Q: The target is a DUF1934 domain-containing protein from Alloprevotella, possibly a single domain of it: MQTVTIHTRLITNVGGQTEKIQNTFKGTWGIRDNRHLLSYNEADNGGPTHVLFDMARAELRRMGQVRSRMTFVERERVNSRYITPHGALPMQIHTHRYQAAMSELGGRLEVSYALFLTGSHVSDNKLLIEWEVLN

The starting binder is a nanobody, numbered sequentially: QVQLVESGGGLVQPGGSLRLSCAASGFTFSRSKMNWYRQVPGQGLEWVTSIYAGGRTKYADSVKGRFTVSRDNPKSTVSLQMNSLKPEDTGVYYCMAYVASPDVDFHWGQGTQVTVSS

Here is the predicted structure of the unmutated complex.
């Protein structure tokens, strides 16, 4: 596994209002079970975030006080669960576009998707994850 | 840190009214989407209503015409006026804030009990 800088950028639209969120993390990039794995820690969650992906799909897993799994497969609707202190909620991801590109020095993922929680539309999103190898 | 504190729950007879309140802190309230969920006995969490930063509202079909959500940005509060209450409205009501994040970030209060019973 290699040490990387990971940049995330989310453009999210909630009820007609757009927000842009950017973050930078230090993490790792490697191969696990014949797929690529990005791993990093978010300050407030108490556990890692994992992005397991290939050229066709990605799975973003949050492993901490709040647990979630978002699965992105182009033009598919994928059901999952969002685990809260009050119980599990049905979550659904409608992926519109998915693209991954990488080299020896890093790469990027681009995903556009809609998020639903308990059948209710939450947001429309474009997520960009970029990573670059640190020596 | 983000905190959400619900209040105003209680026991009420069918046909009665209650007003729930949610006090928020630790995030930019005026730019957030605020939501009410409920845990009905024998069922999972259920979406009740949302109010967007701009004031637009949406309601579950089961509460339309009976419930009204509102927000007070200067006071960082969300309120839920519940009228014409029915026994099936019984449950724990949670305030929830969506804070936009690449890995999904929902913040929840501790809940307030609403009981509709004769």
């Amino acid at each position: 596994m290699q040490t990387v800088t990971i940049h995330t950028r989310l453009i999210t639209n909630v009820g007609g209002q757009t927000e842009k969120i950017q973050n930078t993390f230090k993490g790792t990039w490697g191969i696990r079970d014949n797929r690529h794995l990005l791993s990093y820690n978010e300050a407030d969650n108490g556990g890692p975030t994992h992005v397991l992906f290939d050229m066709a799909r990605a799975e973003l897993r949050r492993m901490g006080q709040v647990r979630s799994r978002m699965t992105f497969v182009e033009r598919e609707r994928v059901n999952s669960r969002y685990i809260t202190p009050h119980g599990a909620l049905p979550m659904q991801i409608h992926t519109h576009r998915y693209q991954a590109a990488m080299s020896e020095l890093g790469g990027r993922l681009e995903v556009s998707y809609a998020l639903f929680l308990t059948g209710s539309h939450v947001s429309d999103n474009k997520l960009l994850i970029e990573w670059e190898v640190l020596n | 840190q983000v905190q959400l504190v619900e209040s105003g729950g209680g026991l009420v007879q069918p046909g009665g009214s209650l007003r729930l309140s949610c006090a928020a802190s630790g995030f930019t309230f005026s730019r957030s989407k605020m939501n009410w969920y409920r845990q009905v006995p024998g069922q999972g969490l259920e979406w009740v209503t949302s109010i967007y930063a701009g004031g637009r509202t949406k309601y579950a079909d089961s509460v339309k015409g009976r419930f009204t959500v509102s927000r007070d940005n200067p006071k960082s509060t969300v309120s839920l006026q519940m009228n014409s209450l029915k026994p099936e409205d019984t449950g724990v009501y949670y305030c929830m804030a969506y804070v936009a994040s690449p890995d999904v970030d929902f913040h929840w209060g501790q809940g307030t009990q609403v009981t509709v019973s004769s």

A: Every structure and binding effect described here is a computational prediction, not a measurement.

Q: The binder's Asp103, in CDR3, rests against the target's Arg62 and near its Glu42. Is Asp103Gly predicted to improve binding, or is it a liability?

A: It improves predicted binding, and this mutant becomes the parent sequence. Gly103 makes a backbone hydrogen bond to target Ser68, and the binder's Tyr98 gains contacts with target Leu115 and Ser123. Removing a negative charge beside Glu42 probably relieves repulsion.

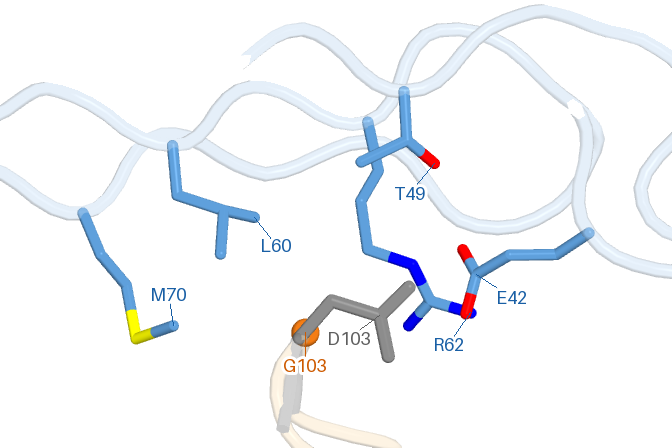
Asp103Gly near target Glu42 and Arg62, with the old side chain gray, the new one orange and target residues blue. Here and below, any dashes link polar atoms that lie close in one sampled model; the text counts only contacts that most of the models share.

Q: In CDR3, Val99 has no steady contact, while Phe106 lies against target Tyr82 and Leu117, its backbone hydrogen-bonded to Tyr82. Tell me whether Val99Ile + Phe106Leu leaves modelled binding better or worse.

A: Better in the model, so both edits join the parent sequence. Leu106 keeps those contacts, Ile99 still has none, and the binder's Val104 gains contact with Tyr82, including a backbone hydrogen bond. The smaller leucine may let the loop settle closer, though neither edit is tested alone.

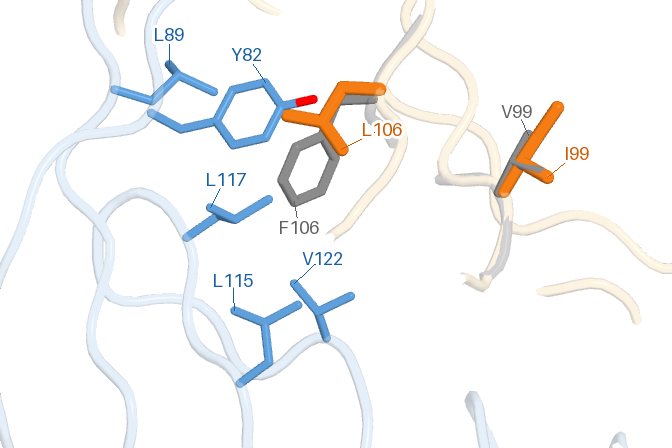
Val99Ile + Phe106Leu, with target Tyr82, Leu115 and Leu117.

Q: The binder's Asp105 forms a salt bridge with target Arg62, and Leu106 touches target Tyr82 and Leu117. Is Asp105Glu + Leu106Asn tolerated without loss of predicted affinity?

A: No, predicted affinity falls sharply. Glu105 keeps the bridge but approaches the negative Glu42 on the target. Asn106 hydrogen-bonds to Tyr82 but loses Leu117. Charge repulsion, a polar group on a hydrophobic patch, or both could be responsible.

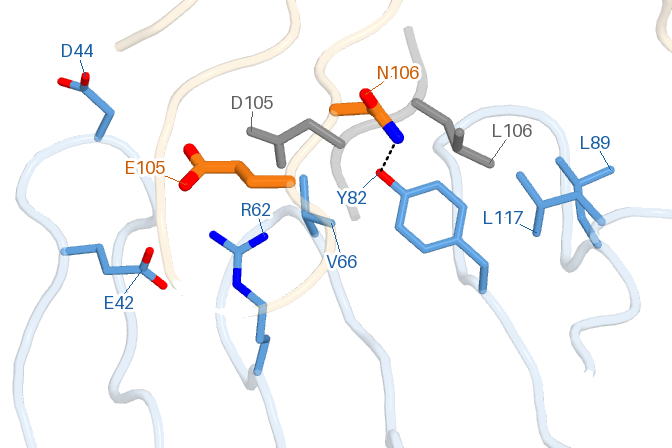
Asp105Glu + Leu106Asn, with target Glu42, Arg62, Tyr82 and Leu117.

Q: Tyr98, in CDR3, covers target Val14, Leu115 and Val122. Does Tyr98Val leave predicted binding intact?

A: No, it badly impairs computed binding. Val98 reaches only Val122, the binder shifts, and its Pro102 loses target Leu10. The large ring probably spans a hydrophobic surface that valine is too short to cover.

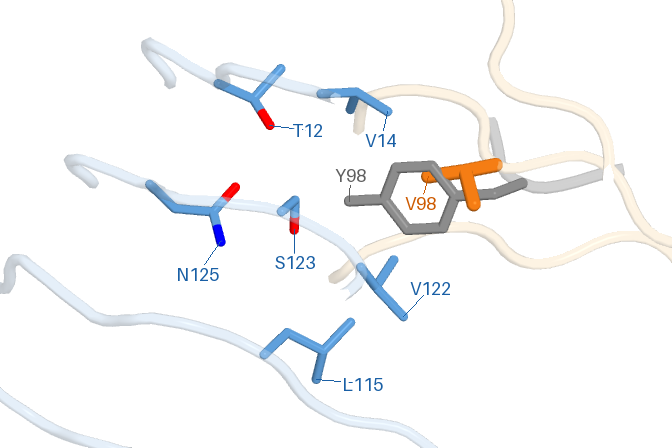
Tyr98Val, with target Val14, Leu115 and Val122.

Q: The binder's Gly103 backbone hydrogen-bonds to target Arg62 and Ser68. Val104 nestles among target Met70, Tyr82 and Leu115, and Leu106 meets Tyr82 and Leu117. Is Gly103Arg + Val104Thr + Leu106Pro a predicted improvement or a liability?

A: A serious predicted liability. The binder moves, and Arg103 reaches target Glu42 and Asn45 but sits near the positive Arg62. Thr104 leaves the hydrophobic pocket, and Pro106, lacking an amide hydrogen, loses the backbone bond to Tyr82. Any of these could contribute.

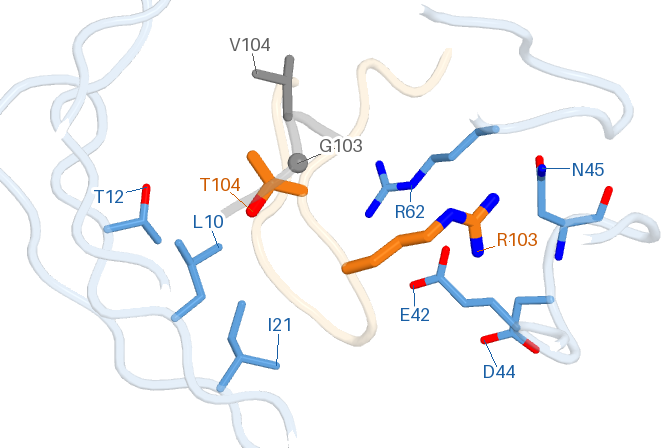
Gly103Arg + Val104Thr, with the old binder laid onto the new pose near target Leu10, Glu42, Asn45 and Arg62.

Q: Besides occupying that pocket, the binder's Val104 makes backbone hydrogen bonds to target Arg62 and Tyr82. Does Val104Trp alone make modelled binding better or worse?

A: Much worse, as modelled. Trp104 reaches target Thr12, Tyr113, Ser123 and Asn125 but loses Tyr82, while the binder's Pro102 and Gly103 lose their holds on target Leu10 and Arg62. The bulky ring seems to make its contacts by displacing the loop.

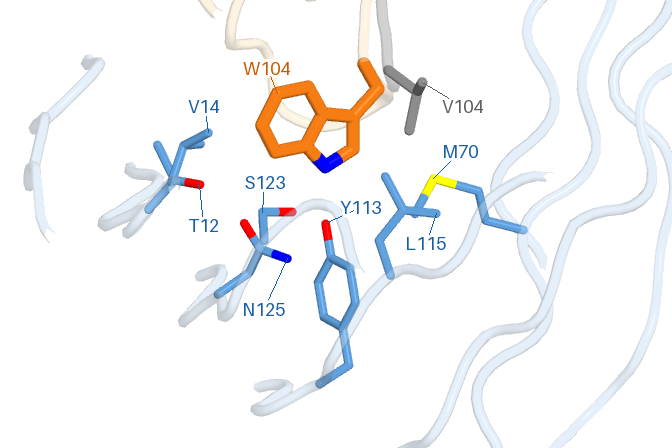
Val104Trp, with target Thr12, Met70, Tyr113 and Leu115.

Q: Lys33 in CDR1 touches target Val14, Ala53 in CDR2 grazes target Gln17, and Gly103 bonds through its backbone to target Arg62 and Ser68. Is Lys33Leu + Ala53Gly + Gly103Thr tolerated without loss of predicted affinity?

A: Yes, and predicted affinity even improves, making this the parent sequence. Leu33 contacts target Val14 and Val122, Gly53 still only brushes Gln17, and Thr103 trades the backbone bonds for packing against target Leu60 and Arg62. Better hydrophobic contact is a plausible reason, but no edit can be credited individually.

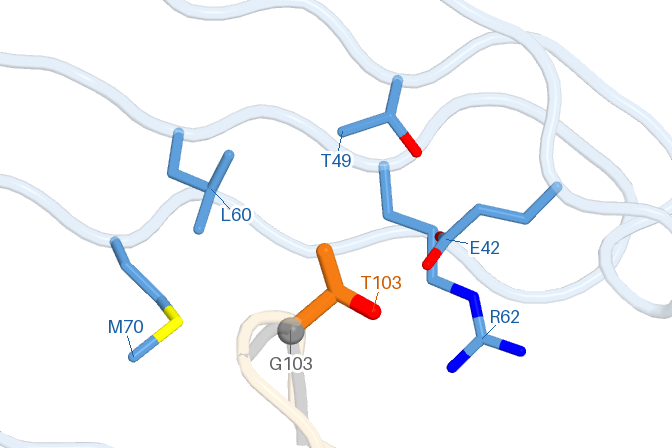
Gly103Thr, with target Glu42, Leu60 and Arg62.

Q: Arg31, in CDR1, forms a salt bridge with target Glu19. Does Arg31Val leave predicted binding intact?

A: Yes, it is essentially untouched in the prediction, and the parent sequence stays. Val31 only skims target Gln17 and Glu19, while the binder's Thr103 gains a hydrogen bond to target Glu42. The bridge may be worth little, as is common for exposed ones.

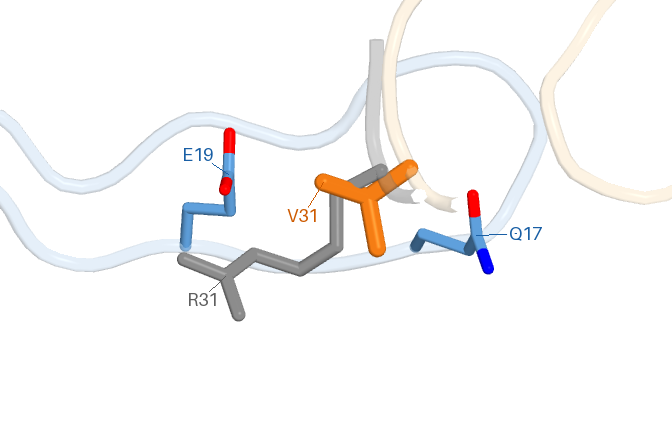
Arg31Val, with target Gln17 and Glu19.

Q: In CDR2, Tyr52 lies on target Val14 and Gly15, and both it and Lys58 hydrogen-bond to the target's His121 backbone. CDR3's Ala100 grazes target Thr12, Glu19 and Ile21. Is Tyr52Phe + Lys58Arg + Ala100Pro expected to help or hurt?

A: Neither; it is predicted to be neutral and is not kept. Phe52 retains the ring contacts without the hydrogen bond, Arg58 preserves its own bond, and Pro100 meets Thr12. The tyrosine hydroxyl looks dispensable.

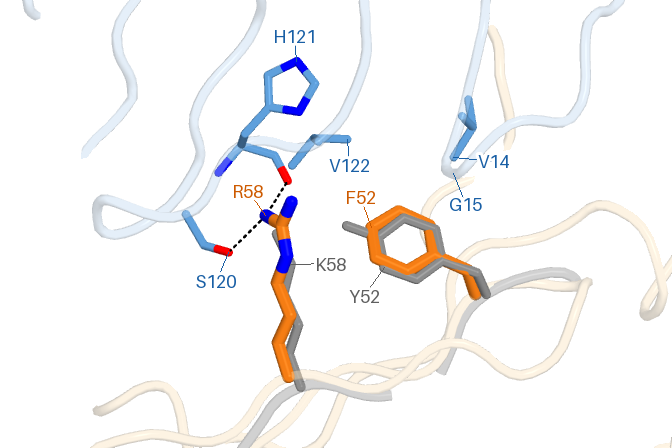
Tyr52Phe + Lys58Arg, with target Val14, Gly15 and His121.

Q: The binder's Tyr52 still contacts target Val14, Gly15 and His121, and its Leu106 holds target Tyr82 and Leu117. Tell me whether Tyr52Phe + Leu106Val is predicted to bind better or worse than the parent sequence.

A: Neither; computed binding looks about equal, so nothing is carried forward. Phe52 again keeps Val14 and Gly15. Val106 touches Tyr82 but loses the backbone bond and Leu117. A smaller hydrophobic side chain apparently suffices here.

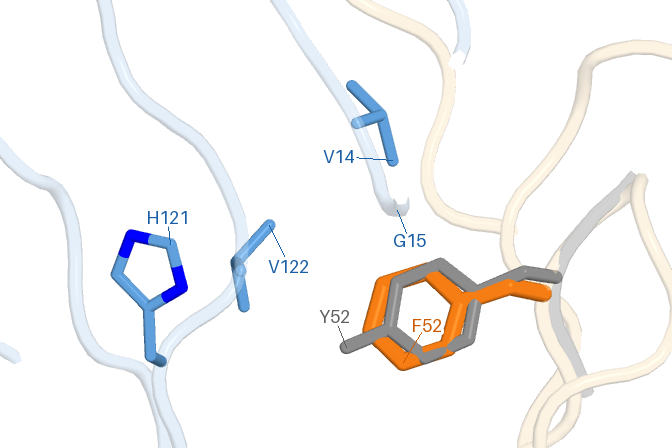
Tyr52Phe, with target Val14, Gly15 and His121.

Q: The binder's Val104 sits among target Met70, Tyr82 and Leu115. Paired with the same edit at Tyr52, is Tyr52Phe + Val104Leu tolerated without loss of predicted affinity?

A: Yes, with predicted affinity about unchanged, and the parent sequence stands. Leu104 keeps both backbone bonds and exchanges Met70 for target Met91, although the binder's Asp105 loses its salt bridge. The pocket seems to accept a slightly larger aliphatic group.

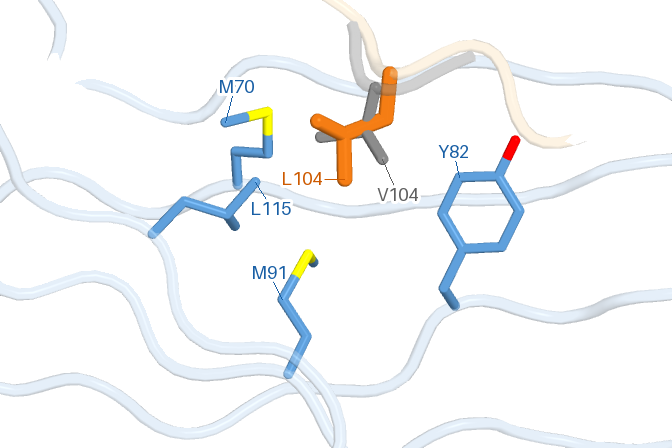
Val104Leu, with target Met70, Tyr82, Met91 and Leu115.

Q: The binder's Ala100 has only glancing contact with target Thr12, Glu19 and Ile21. Does Ala100Pro by itself leave modelled binding intact?

A: Yes, modelled binding is essentially the same, and the edit is not adopted. Pro100 rests against Thr12 with no other contacts changing, suggesting that the loop already accommodates proline's restricted backbone.

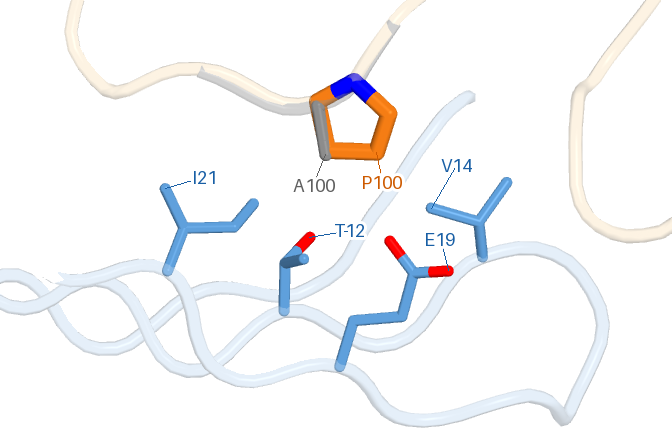
Ala100Pro, with target Thr12, Glu19 and Ile21.

Q: Gly54 in CDR2 brushes target Gln17. The binder's Tyr98 now contacts target Leu115 and Val122 and hydrogen-bonds to Ser123. Does Gly54Asn + Tyr98Asp improve predicted binding, or is it a liability?

A: It's a predicted liability. Asn54 adds hydrogen bonds to target Gly15 and Gln17, but Asp98 hardly reaches target Leu117 and Val122. Losing the ring is the likelier cause, since Tyr98Val also weakens predicted binding.

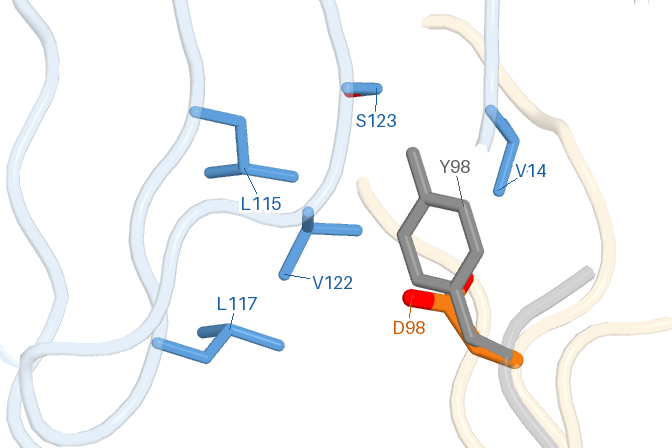
Tyr98Asp, with target Leu115, Leu117, Val122 and Ser123.

Q: The binder's Gly53 grazes target Gln17, and Leu106 has its contacts with target Tyr82 and Leu117. Is Gly53Asp + Leu106Tyr predicted to bind better or worse?

A: Far worse, by prediction. Asp53 leans on Gln17, and Tyr106 keeps both neighbours but loses the backbone bond to Tyr82. The binder's Tyr98, Pro102 and Val104 lose target Leu115, Leu127 and Met70, respectively. The larger ring may pry CDR3 out of place, though Asp53 could also contribute.

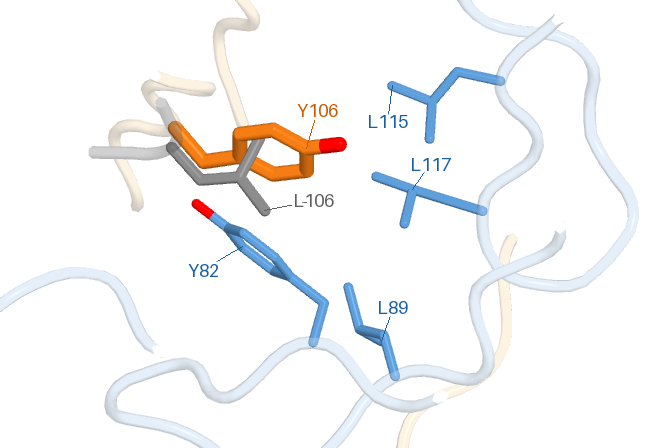
Leu106Tyr, with target Tyr82, Leu89 and Leu117.

Q: Ser32 in CDR1 has no steady contact, and Arg56 in CDR2 just skims target Gly15. Is Ser32Ala + Arg56Ser tolerated without loss of predicted affinity?

A: Yes, predicted affinity is about unchanged, and the parent sequence is retained. Neither new residue holds the target, so both positions probably lie outside the working interface.

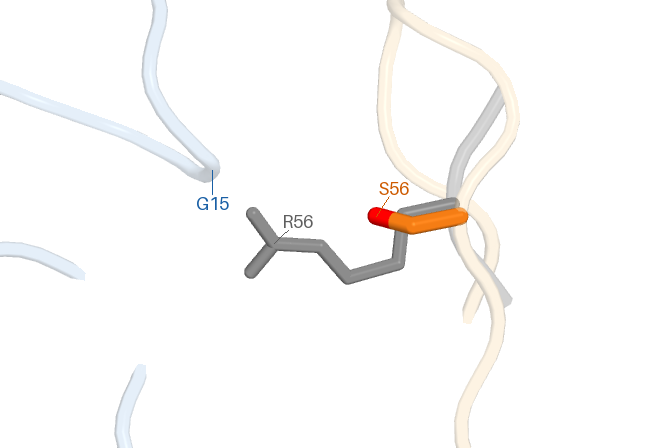
Arg56Ser, with target Gly15.

Q: In CDR3, Ser101 brushes target Leu10 and Ile21, Val104 occupies the target's Met70 pocket, and Leu106 lies against target Tyr82 and Leu117. Does Ser101Met + Val104Tyr + Leu106Tyr leave computed binding intact?

A: No, computed binding is severely impaired. Met101 makes only glancing contacts, Tyr104 leaves the pocket and merely grazes target Arg62, and Tyr106 loses its backbone bond. Crowding is the likely explanation, consistent with the earlier Trp104 and Tyr106 mutants.

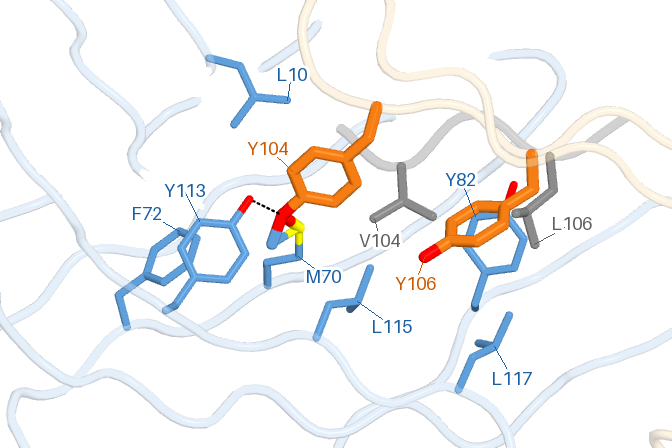
Val104Tyr + Leu106Tyr, with target Met70, Tyr82, Leu115 and Leu117.

Q: With the binder's Tyr52 on target Val14, Gly15 and His121, and its Leu106 on target Tyr82 and Leu117, is Tyr52Phe + Leu106Ile a predicted improvement or a liability?

A: Neither; it's neutral in the prediction and is not kept. Phe52 again drops the His121 bond, while Ile106 loses Leu117 but keeps Tyr82 and the backbone bond. Compact aliphatic residues seem largely interchangeable here.

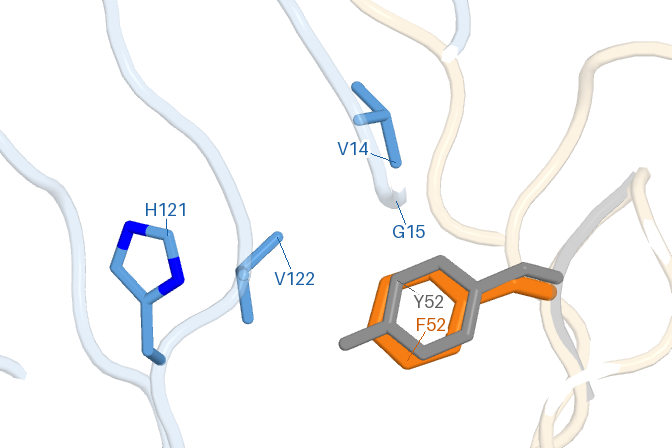
Tyr52Phe, with target Val14, Gly15, His121 and Val122.

Q: Which design is best overall?

A: The one carrying Lys33Leu + Ala53Gly + Val99Ile + Asp103Thr + Phe106Leu. It is predicted to bind far better than the starting nanobody, with a confidently modelled interface.

Its sequence is: QVQLVESGGGLVQPGGSLRLSCAASGFTFSRSLMNWYRQVPGQGLEWVTSIYGGGRTKYADSVKGRFTVSRDNPKSTVSLQMNSLKPEDTGVYYCMAYIASPTVDLHWGQGTQVTVSS

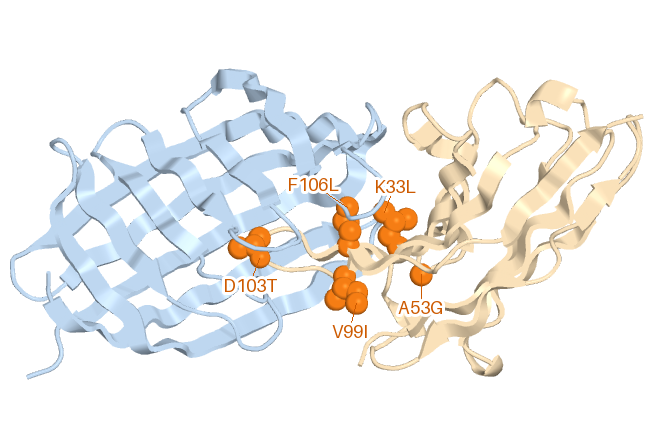
The final complex, with the target pale blue, the binder pale orange and side chains that differ from the start as orange spheres.

Q: What does this target want from a binder?

A: The predictions favor a CDR3 that fits closely against the target's hydrophobic strands. On the binder, that means tyrosine at 98 over target Leu115 and Val122, and valine or leucine at 104, with backbone bonds to target Arg62 and Tyr82. Position 106 suits leucine, isoleucine or valine against Tyr82, and 103 suits a small uncharged residue near target Glu42 and Arg62.

Leu33 and an aromatic ring at 52 cover the area around target Val14. Pro102, Asp105 and the framework residues Tyr37, Leu45 and Trp108 also contact the target, but their individual importance is untested. Binder positions 31, 32, 56 and 100 look permissive.

The predictions argue against short replacements for Tyr98 and large rings at 104. Less certainly, they disfavor charge at 103, threonine at 104, and asparagine, proline or tyrosine at 106. New contacts do not appear to compensate for unseating CDR3.